# Tuning a minibinder against a DUF2267 protein

The target was a DUF2267 domain-containing protein from Candidatus Gottesmanbacteria, and the binder was a three-helix design of 71 residues.

Target sequence: MEEKLRAIVTKIEASTLKDADKEELYATISEGLQATVWPVLLKYMPKEELEFLAADPKSRVTVESYAKLIEDTIKDGVALKEIEGLMNKVLEEVDKALIQEGMK

Starting binder: MSDLSPPPRALLEQIIRILRFFRRRGRSSRRARRIFEAFLRDVAEAGGDPERLLEAYERYVQAVEAARAAQ

Modelled complex:
């Protein structure tokens, strides 16, 4: 993952994109990665925690709180490897999209 | 060796660092935040059903890519 992170950041920062466009691109990548983590988190989350979140998701799950939720929920090395695999796939697709935009 | 490839703490820290890195450098649009909130709602409504969770994930990814392409 770190190698793919470095490749993506290098391409973005070397590009001619304006700062605002770079910020939007980083936000898009962030949202894609968050979407990757949630399926695994939900697969391993105890039913009680899922029911708690389901009662009021807008109030109880925020973009900033999900990192803590990952820390509290994911204690299984299998789950962490699954997240790593899915995140690597997202980063790989992002890198390919950047290349298609001409950011070699 | 499924359970004792444990760099689980190191891997967990790497996952969280990467998630935070992009989040801190990015500035989400209102549209992007609404797409993410819809994903969380789909997840909550899935009730732990793996197939519905996968559908929610695929819908979220497609919505993010569609929003990006509209620019």
């Amino acid at each position: 993952m770190e190698e793919k992170l470095r490749a993506i950041v290098t391409k973005i920062e070397a590009s001619t994109l304006k700062d605002a466009d770079k910020e939007e691109l980083y936000a898009t990548i962030s949202e894609g990665l968050q979407a990757t983590v949630w399926p695994v988190l939900l697969k391993y989350m105890p039913k009680e925690e899922l029911e708690f979140l389901a009662a009021d998701p807008k109030s109880r799950v925020t973009v900033e709180s999900y990192a803590k939720l990952i820390e509290d929920t994911i204690k299984d090395g299998v789950a962490l490897k699954e997240i790593e695999g899915l995140m690597n796939k997202v980063l790989e697709e992002v890198d390919k999209a950047l290349i298609q935009e001409g950011m070699k | 060796m499924s359970d004792l490839s444990p760099p689980p703490r190191a891997l967990l820290e790497q996952i969280i660092r990467i998630l935070r890195f992009f989040r801190r450098r990015g500035r989400s649009s209102r549209r992007a935040r609404r797409i993410f909130e819809a994903f969380l709602r789909d997840v909550a409504e899935a009730g732990g059903d793996p197939e519905r969770l996968l559908e929610a994930y695929e819908r979220y990814v497609q919505a993010v890519e569609a929003a990006r392409a509209a620019q």

The site was mostly helical. Binder helix 1 lay along a hydrophobic surface that included target Leu5, Leu33, Leu80 and Met87. The following loop passed target Glu23, while helices 2 and 3 covered a patch around target Ala35, Trp38, Pro39 and Leu42. Every structure and binding outcome here was computed rather than measured.

## 1. Y57S

Binder Tyr57, in helix 3, rested against target Ala35 and Pro39. Replacing it with serine had a strongly favorable predicted effect on binding, and this mutant became the best design so far.

Ser57 kept only the Pro39 contact, but binder Ala32, Phe39 and Val64 now reached target Glu31, Leu42 and Ala35, respectively. Binder Ser28 lost its hydrogen bond to Glu31, and binder Leu53 left Leu42. The bulky ring may have kept helices 2 and 3 from settling against the target.

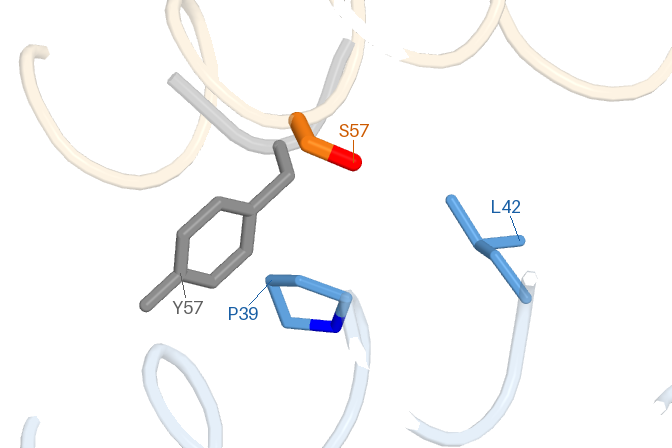
Y57S near target Pro39 and Leu42, with the old binder laid onto the new pose, the old side chain in gray, the new one in orange and target residues in blue. In every panel, a dashed line is a polar contact in that particular model; only those that persist from model to model count as bonds in the text.

## 2. P8E

Binder Pro8, in helix 1, only grazed target Leu80. Changing it to glutamate appeared to improve predicted binding, so P8E was carried forward.

Glu8 packed against Leu80. Nearby, binder Asp3 gained a backbone hydrogen bond with target Lys75, and binder Leu4 met target Lys75 and Asp76. A longer side chain and a backbone freed from the proline ring probably let this end of the binder lie closer.

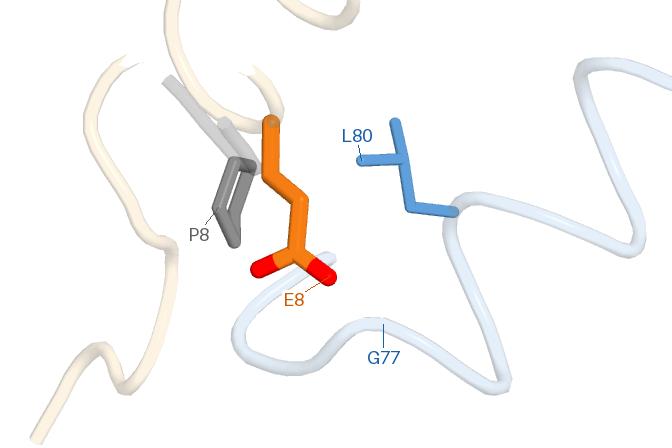
P8E beside target Gly77 and Leu80.

## 3. A32S/E37S

Both mutations were in helix 2, where binder Ala32 touched target Glu31 and binder Glu37 touched target Lys58. The computed call was no real difference, and neither was kept.

Ser32 hydrogen-bonded to Glu31, while Ser37 had no lasting contact with the target. A gain and a loss may have cancelled, though this pair alone could not show that.

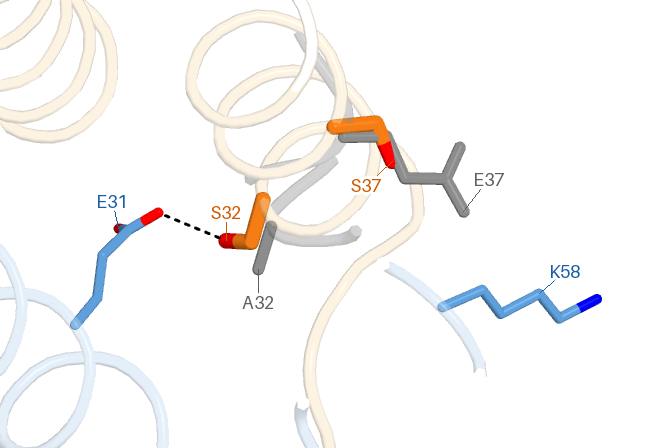
A32S/E37S with target Glu31 and Lys58.

## 4. I18Y

Binder Ile18, in helix 1, sat against target Met1 and Met87. Tyrosine here seemed to hurt predicted binding badly, so isoleucine stayed.

The mutant could not be placed on the target with confidence, leaving no new contacts to interpret. A plausible reason is that a large ring with a polar hydroxyl did not fit a hydrophobic space suited to isoleucine.

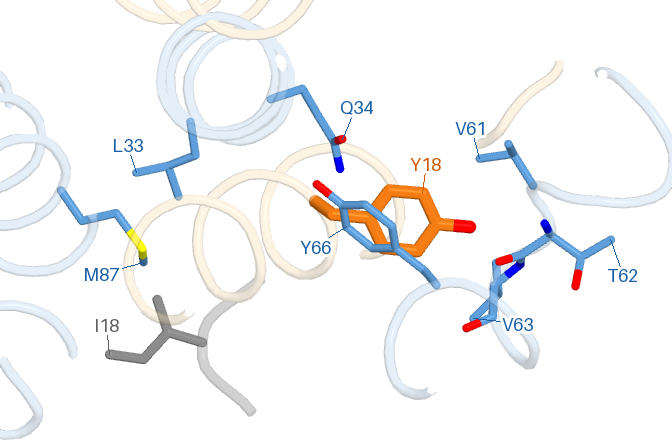
I18Y laid onto the earlier design's pose, among target Leu33, Gln34, Val61, Val63, Tyr66 and Met87.

## 5. D3G/G26A

Binder Asp3, in the N-terminal tail, shared a backbone hydrogen bond with target Lys75. Binder Gly26, in the loop after helix 1, brushed target Glu23, Tyr26 and Ala27. The pair's predicted effect on binding was favorable, and both mutations joined the best design so far.

Gly3 gave up the hydrogen bond and hardly reached Lys75, whereas Ala26 packed against Ala27. The added methyl may have filled a small gap or steadied the loop, but neither mutation was tried alone, so the credit belongs to the pair.

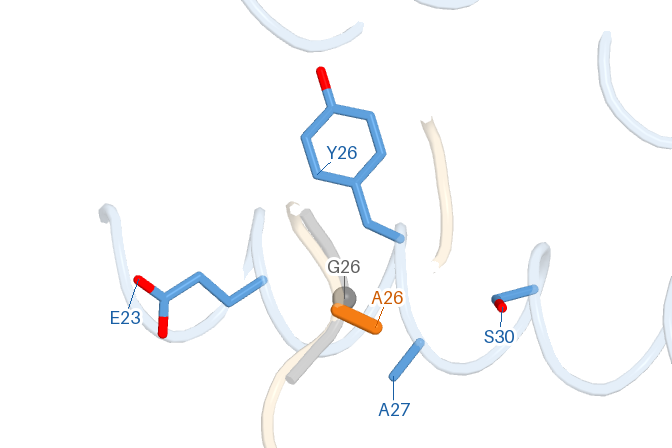
G26A beside target Glu23, Tyr26, Ala27 and Ser30.

## 6. R20I/V43Y

Binder Arg20, in helix 1, made a glancing contact with target Ala67, and binder Val43, in helix 2, leaned on target Leu42. R20I/V43Y appeared to impair modelled binding severely and was dropped.

Locally, both residues gained partners: Ile20 met target Val63, Tyr66 and Ala67, and Tyr43 met target Leu42 and Leu50. However, binder Phe22 lost target Ile8 and Leu91, and binder Arg27 lost its backbone hydrogen bond with target Glu23. The new packing may have come at the price of shifting helix 1.

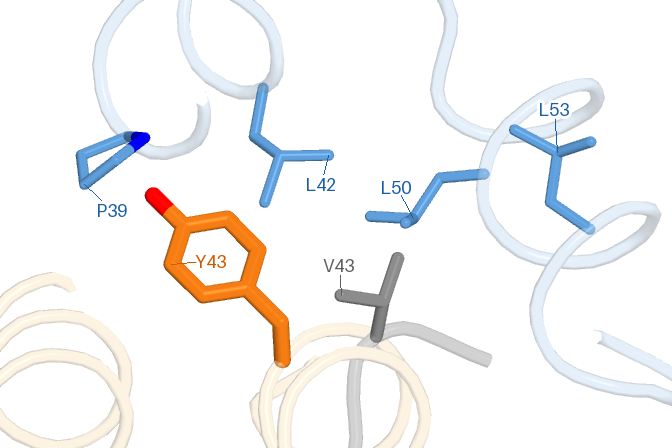
V43Y among target Pro39, Leu42, Leu50 and Leu53.

## 7. R25H/R27W

Binder Arg25, at the end of helix 1, lay against target Tyr26. Binder Arg27, in the loop, held target Glu23 through packing and a backbone hydrogen bond. The predicted call on this pair was far worse, and both arginines stayed.

His25 kept Tyr26 and hydrogen-bonded to Glu23, but Trp27 found no stable partner. Binder Leu19 lost target Leu33, and binder Phe22 again lost Ile8 and Leu91, although binder Gln14 gained hydrogen bonds to the backbone of target Met1 and Glu2. Either mutation could have unseated this end of the helix.

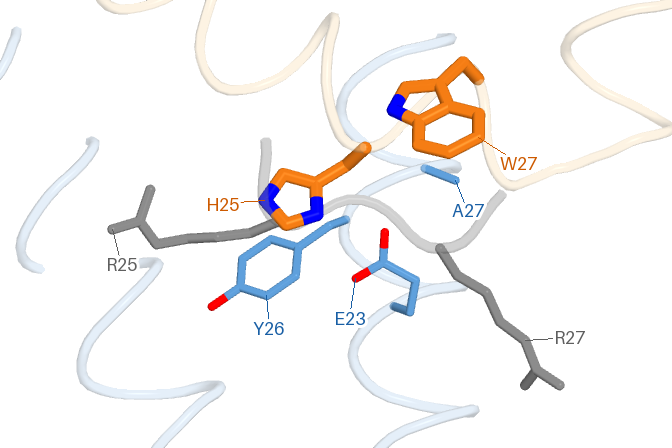
R25H/R27W near target Glu23, Tyr26 and Ala27, with the old binder laid onto the new pose.

## 8. F21Y

Binder Phe21, in helix 1, covered target Leu5 and Val9. Tyrosine seemed binding-neutral in the prediction and was not adopted.

Tyr21 kept the same partners, and binder Gln14 gained a hydrogen bond to the backbone of target Glu2. The ring presumably did the work in both cases, with room to spare for the hydroxyl.

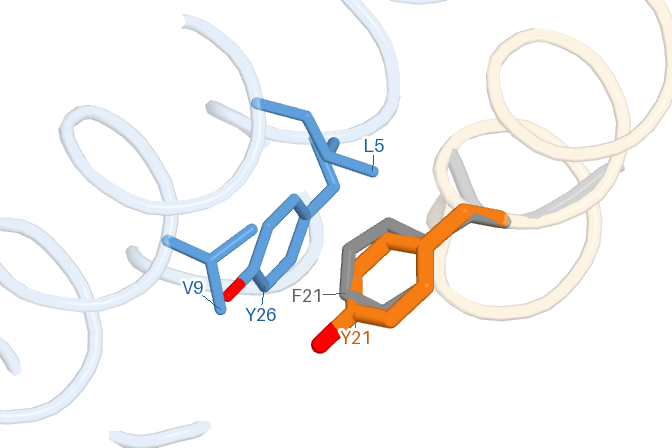
F21Y with target Leu5, Val9 and Tyr26.

## 9. A26R

Binder Ala26, in the loop, was tucked against target Ala27. Arginine there had a strongly unfavorable predicted effect on binding, so alanine remained.

Arg26 touched target Ser30 instead. Despite some gains along helix 1, binder Arg27 lost its backbone bond to target Glu23, and binder Phe22 lost target Ile8 and Leu91. The loop probably had room for glycine or alanine but had to move for a long, charged side chain.

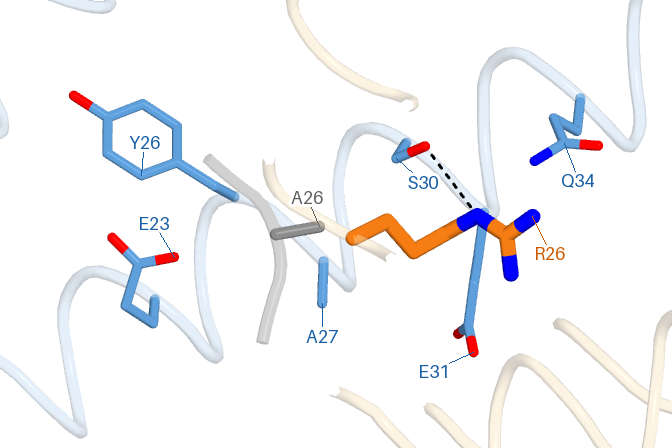
A26R among target Glu23, Tyr26, Ala27, Ser30, Glu31 and Gln34.

## 10. E8Q

Binder Glu8, in helix 1, lay on target Leu80. Swapping it for uncharged glutamine appeared to have essentially no effect on predicted binding, and glutamate stayed.

Gln8 still packed against Leu80, though binder Arg23 lost target Val63. This suggests that the earlier benefit of P8E came from side-chain reach or from removing proline, rather than from the negative charge.

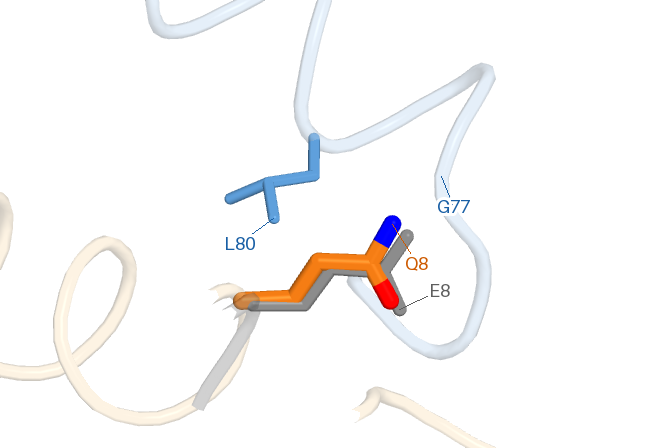
E8Q beside target Gly77 and Leu80.

## 11. Q71H

Gln71, the binder's C-terminal residue, skimmed target Glu24 and Thr28. The computed call on histidine was worse, and the mutation was discarded.

His71 made no persistent contact with the target. So little was lost that the contacts do not explain this result.

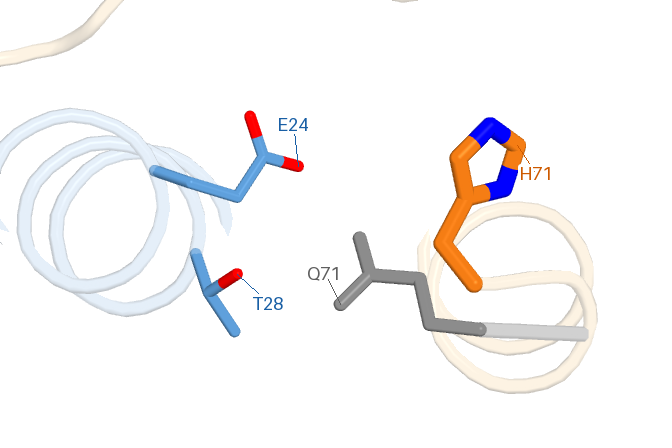
Q71H near target Glu24 and Thr28.

## 12. R25N

This mutant changed only binder Arg25, the helix 1 residue lying against target Tyr26. Asparagine seemed to hurt predicted binding a great deal and was not kept.

Asn25 still touched Tyr26, and binder Gln14 and Arg20 gained hydrogen bonds to the target backbone. Yet binder Phe22 lost target Ile8 and Leu91, and binder Arg23 lost target Val63. Arginine is longer and more helix-friendly than asparagine or histidine, which may have helped hold this end of helix 1 in place.

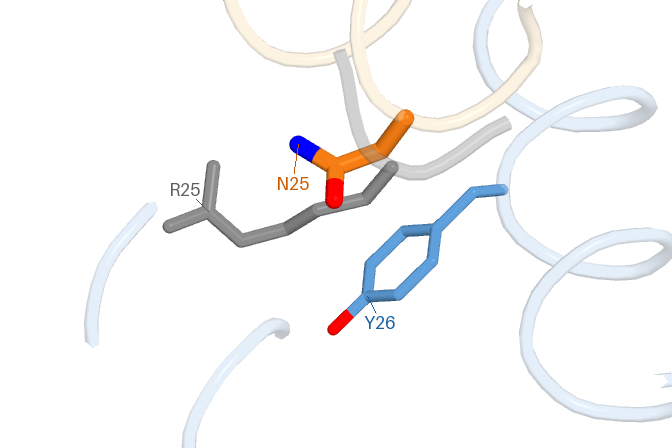
R25N beside target Tyr26.

## 13. I18S

Binder Ile18, packed against target Met1 and Met87, was this time shrunk to serine. The predicted effect on binding was unfavorable, and isoleucine stayed.

Ser18 made only faint contact with target Met1, Leu5 and Met87, probably leaving a hydrophobic space underfilled. With tyrosine having fared worse still, the position seemed to want a medium-sized nonpolar side chain.

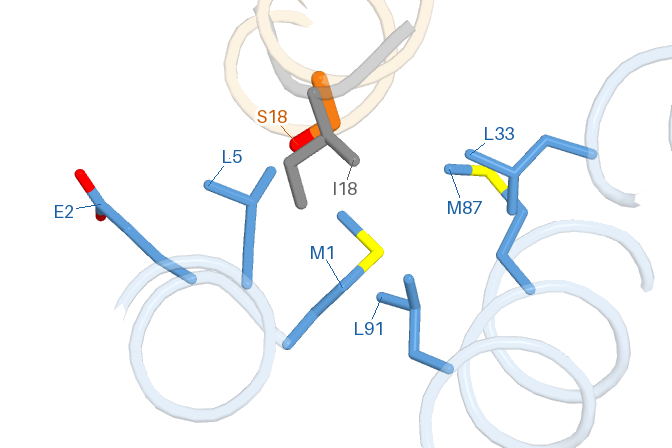
I18S among target Met1, Glu2, Leu5, Leu33, Met87 and Leu91.

## 14. E37S

In the best design so far, binder Glu37 in helix 2 both packed against target Lys58 and formed a salt bridge with it. E37S alone appeared to impair predicted binding and was dropped.

Ser37 had no steady partner. Binder Gln14 and Ile15 gained contacts, but binder Phe22 lost target Ile8 and Leu91, and binder Arg23 lost target Val63. Losing the charge pair was the likely cost. In mutant 3, A32S may have offset it, although that design also differed at binder positions 3 and 26.

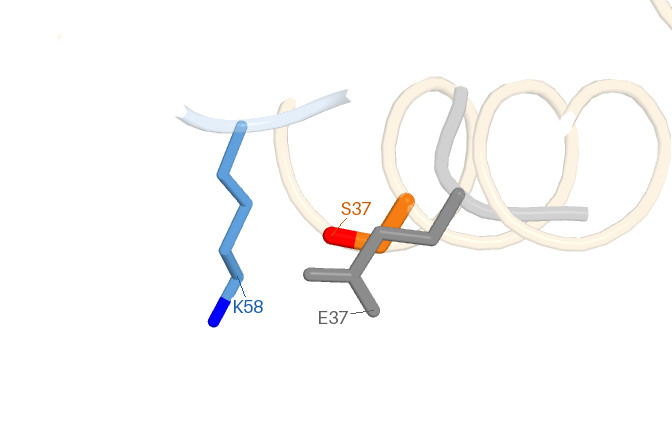
E37S beside target Lys58.

## 15. L11E/F39G

Binder Leu11, in helix 1, contacted target Leu80 and Glu84, while binder Phe39, in helix 2, contacted target Trp38 and Leu42. The predicted call on L11E/F39G was far worse, and neither mutation was kept.

No reliable bound arrangement emerged. Glu11 would put a negative charge near Glu84, and Gly39 would remove an aromatic contact and loosen its helix. Either could have been enough.

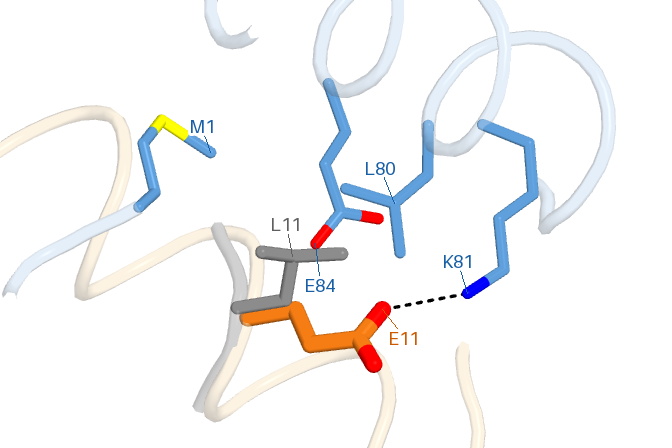
L11E near target Met1, Leu80, Lys81 and Glu84.

## 16. I15Y/F22W

In helix 1, binder Ile15 touched target Met1, Ile83 and Met87. Binder Phe22 was surrounded by target Leu5, Ile8, Tyr26, Ile29, Ser30, Leu33 and Leu91. Enlarging both seemed to hurt predicted binding severely, and the best design so far stood.

The mutant's placement was too uncertain to read contacts from. One or both larger rings probably overfilled an already snug space.

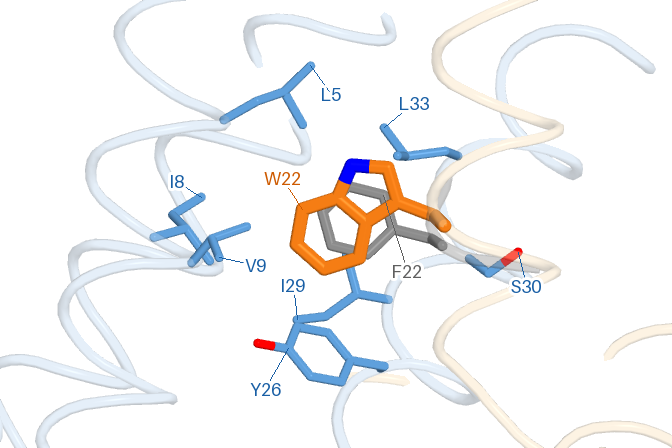
F22W among target Leu5, Ile8, Val9, Tyr26, Ile29, Ser30 and Leu33.

## The final design and what the target wants

The overall best was mutant 5, carrying D3G/P8E/G26A/Y57S. It was predicted to bind far better than the starting design, with a confidently modelled interface.

Final binder: MSGLSPPERALLEQIIRILRFFRRRARSSRRARRIFEAFLRDVAEAGGDPERLLEASERYVQAVEAARAAQ

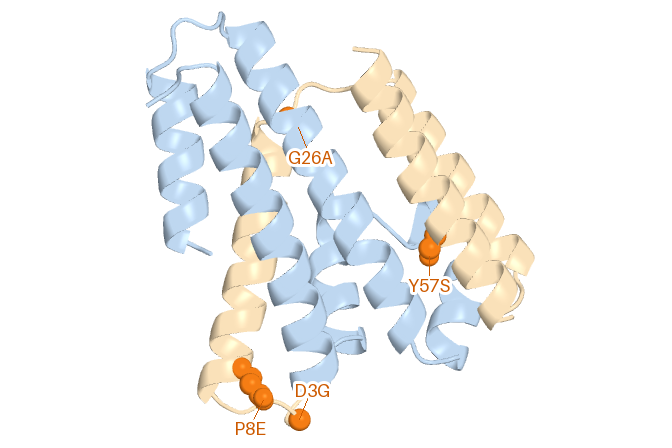
The whole final complex, with the target in pale blue, the binder in pale orange and side chains that differ from the start as orange spheres.

The predictions favored a closely fitted hydrophobic face on binder helix 1, built from Leu11, Leu12, Ile15, Ile16, Ile18, Leu19 and Phe22, with either phenylalanine or tyrosine at 21. On helix 2, they favored keeping aromatic Phe36 and Phe39 against target Trp38, though neither was tested alone, and an acidic residue at 37 facing target Lys58.

Around that core, they favored small side chains at binder positions 26 and 57, glutamate or glutamine at 8, arginine at 25, glutamine at 71, and a loop that kept the backbone of binder Arg27 bonded to target Glu23.

They argued against adding bulk or polarity within the tightly packed hydrophobic face, and against changes that drew binder Phe22 away from target Ile8 and Leu91. Every mutant seen to lose those contacts was predicted to bind less well, whatever hydrogen bonds or packing it gained elsewhere.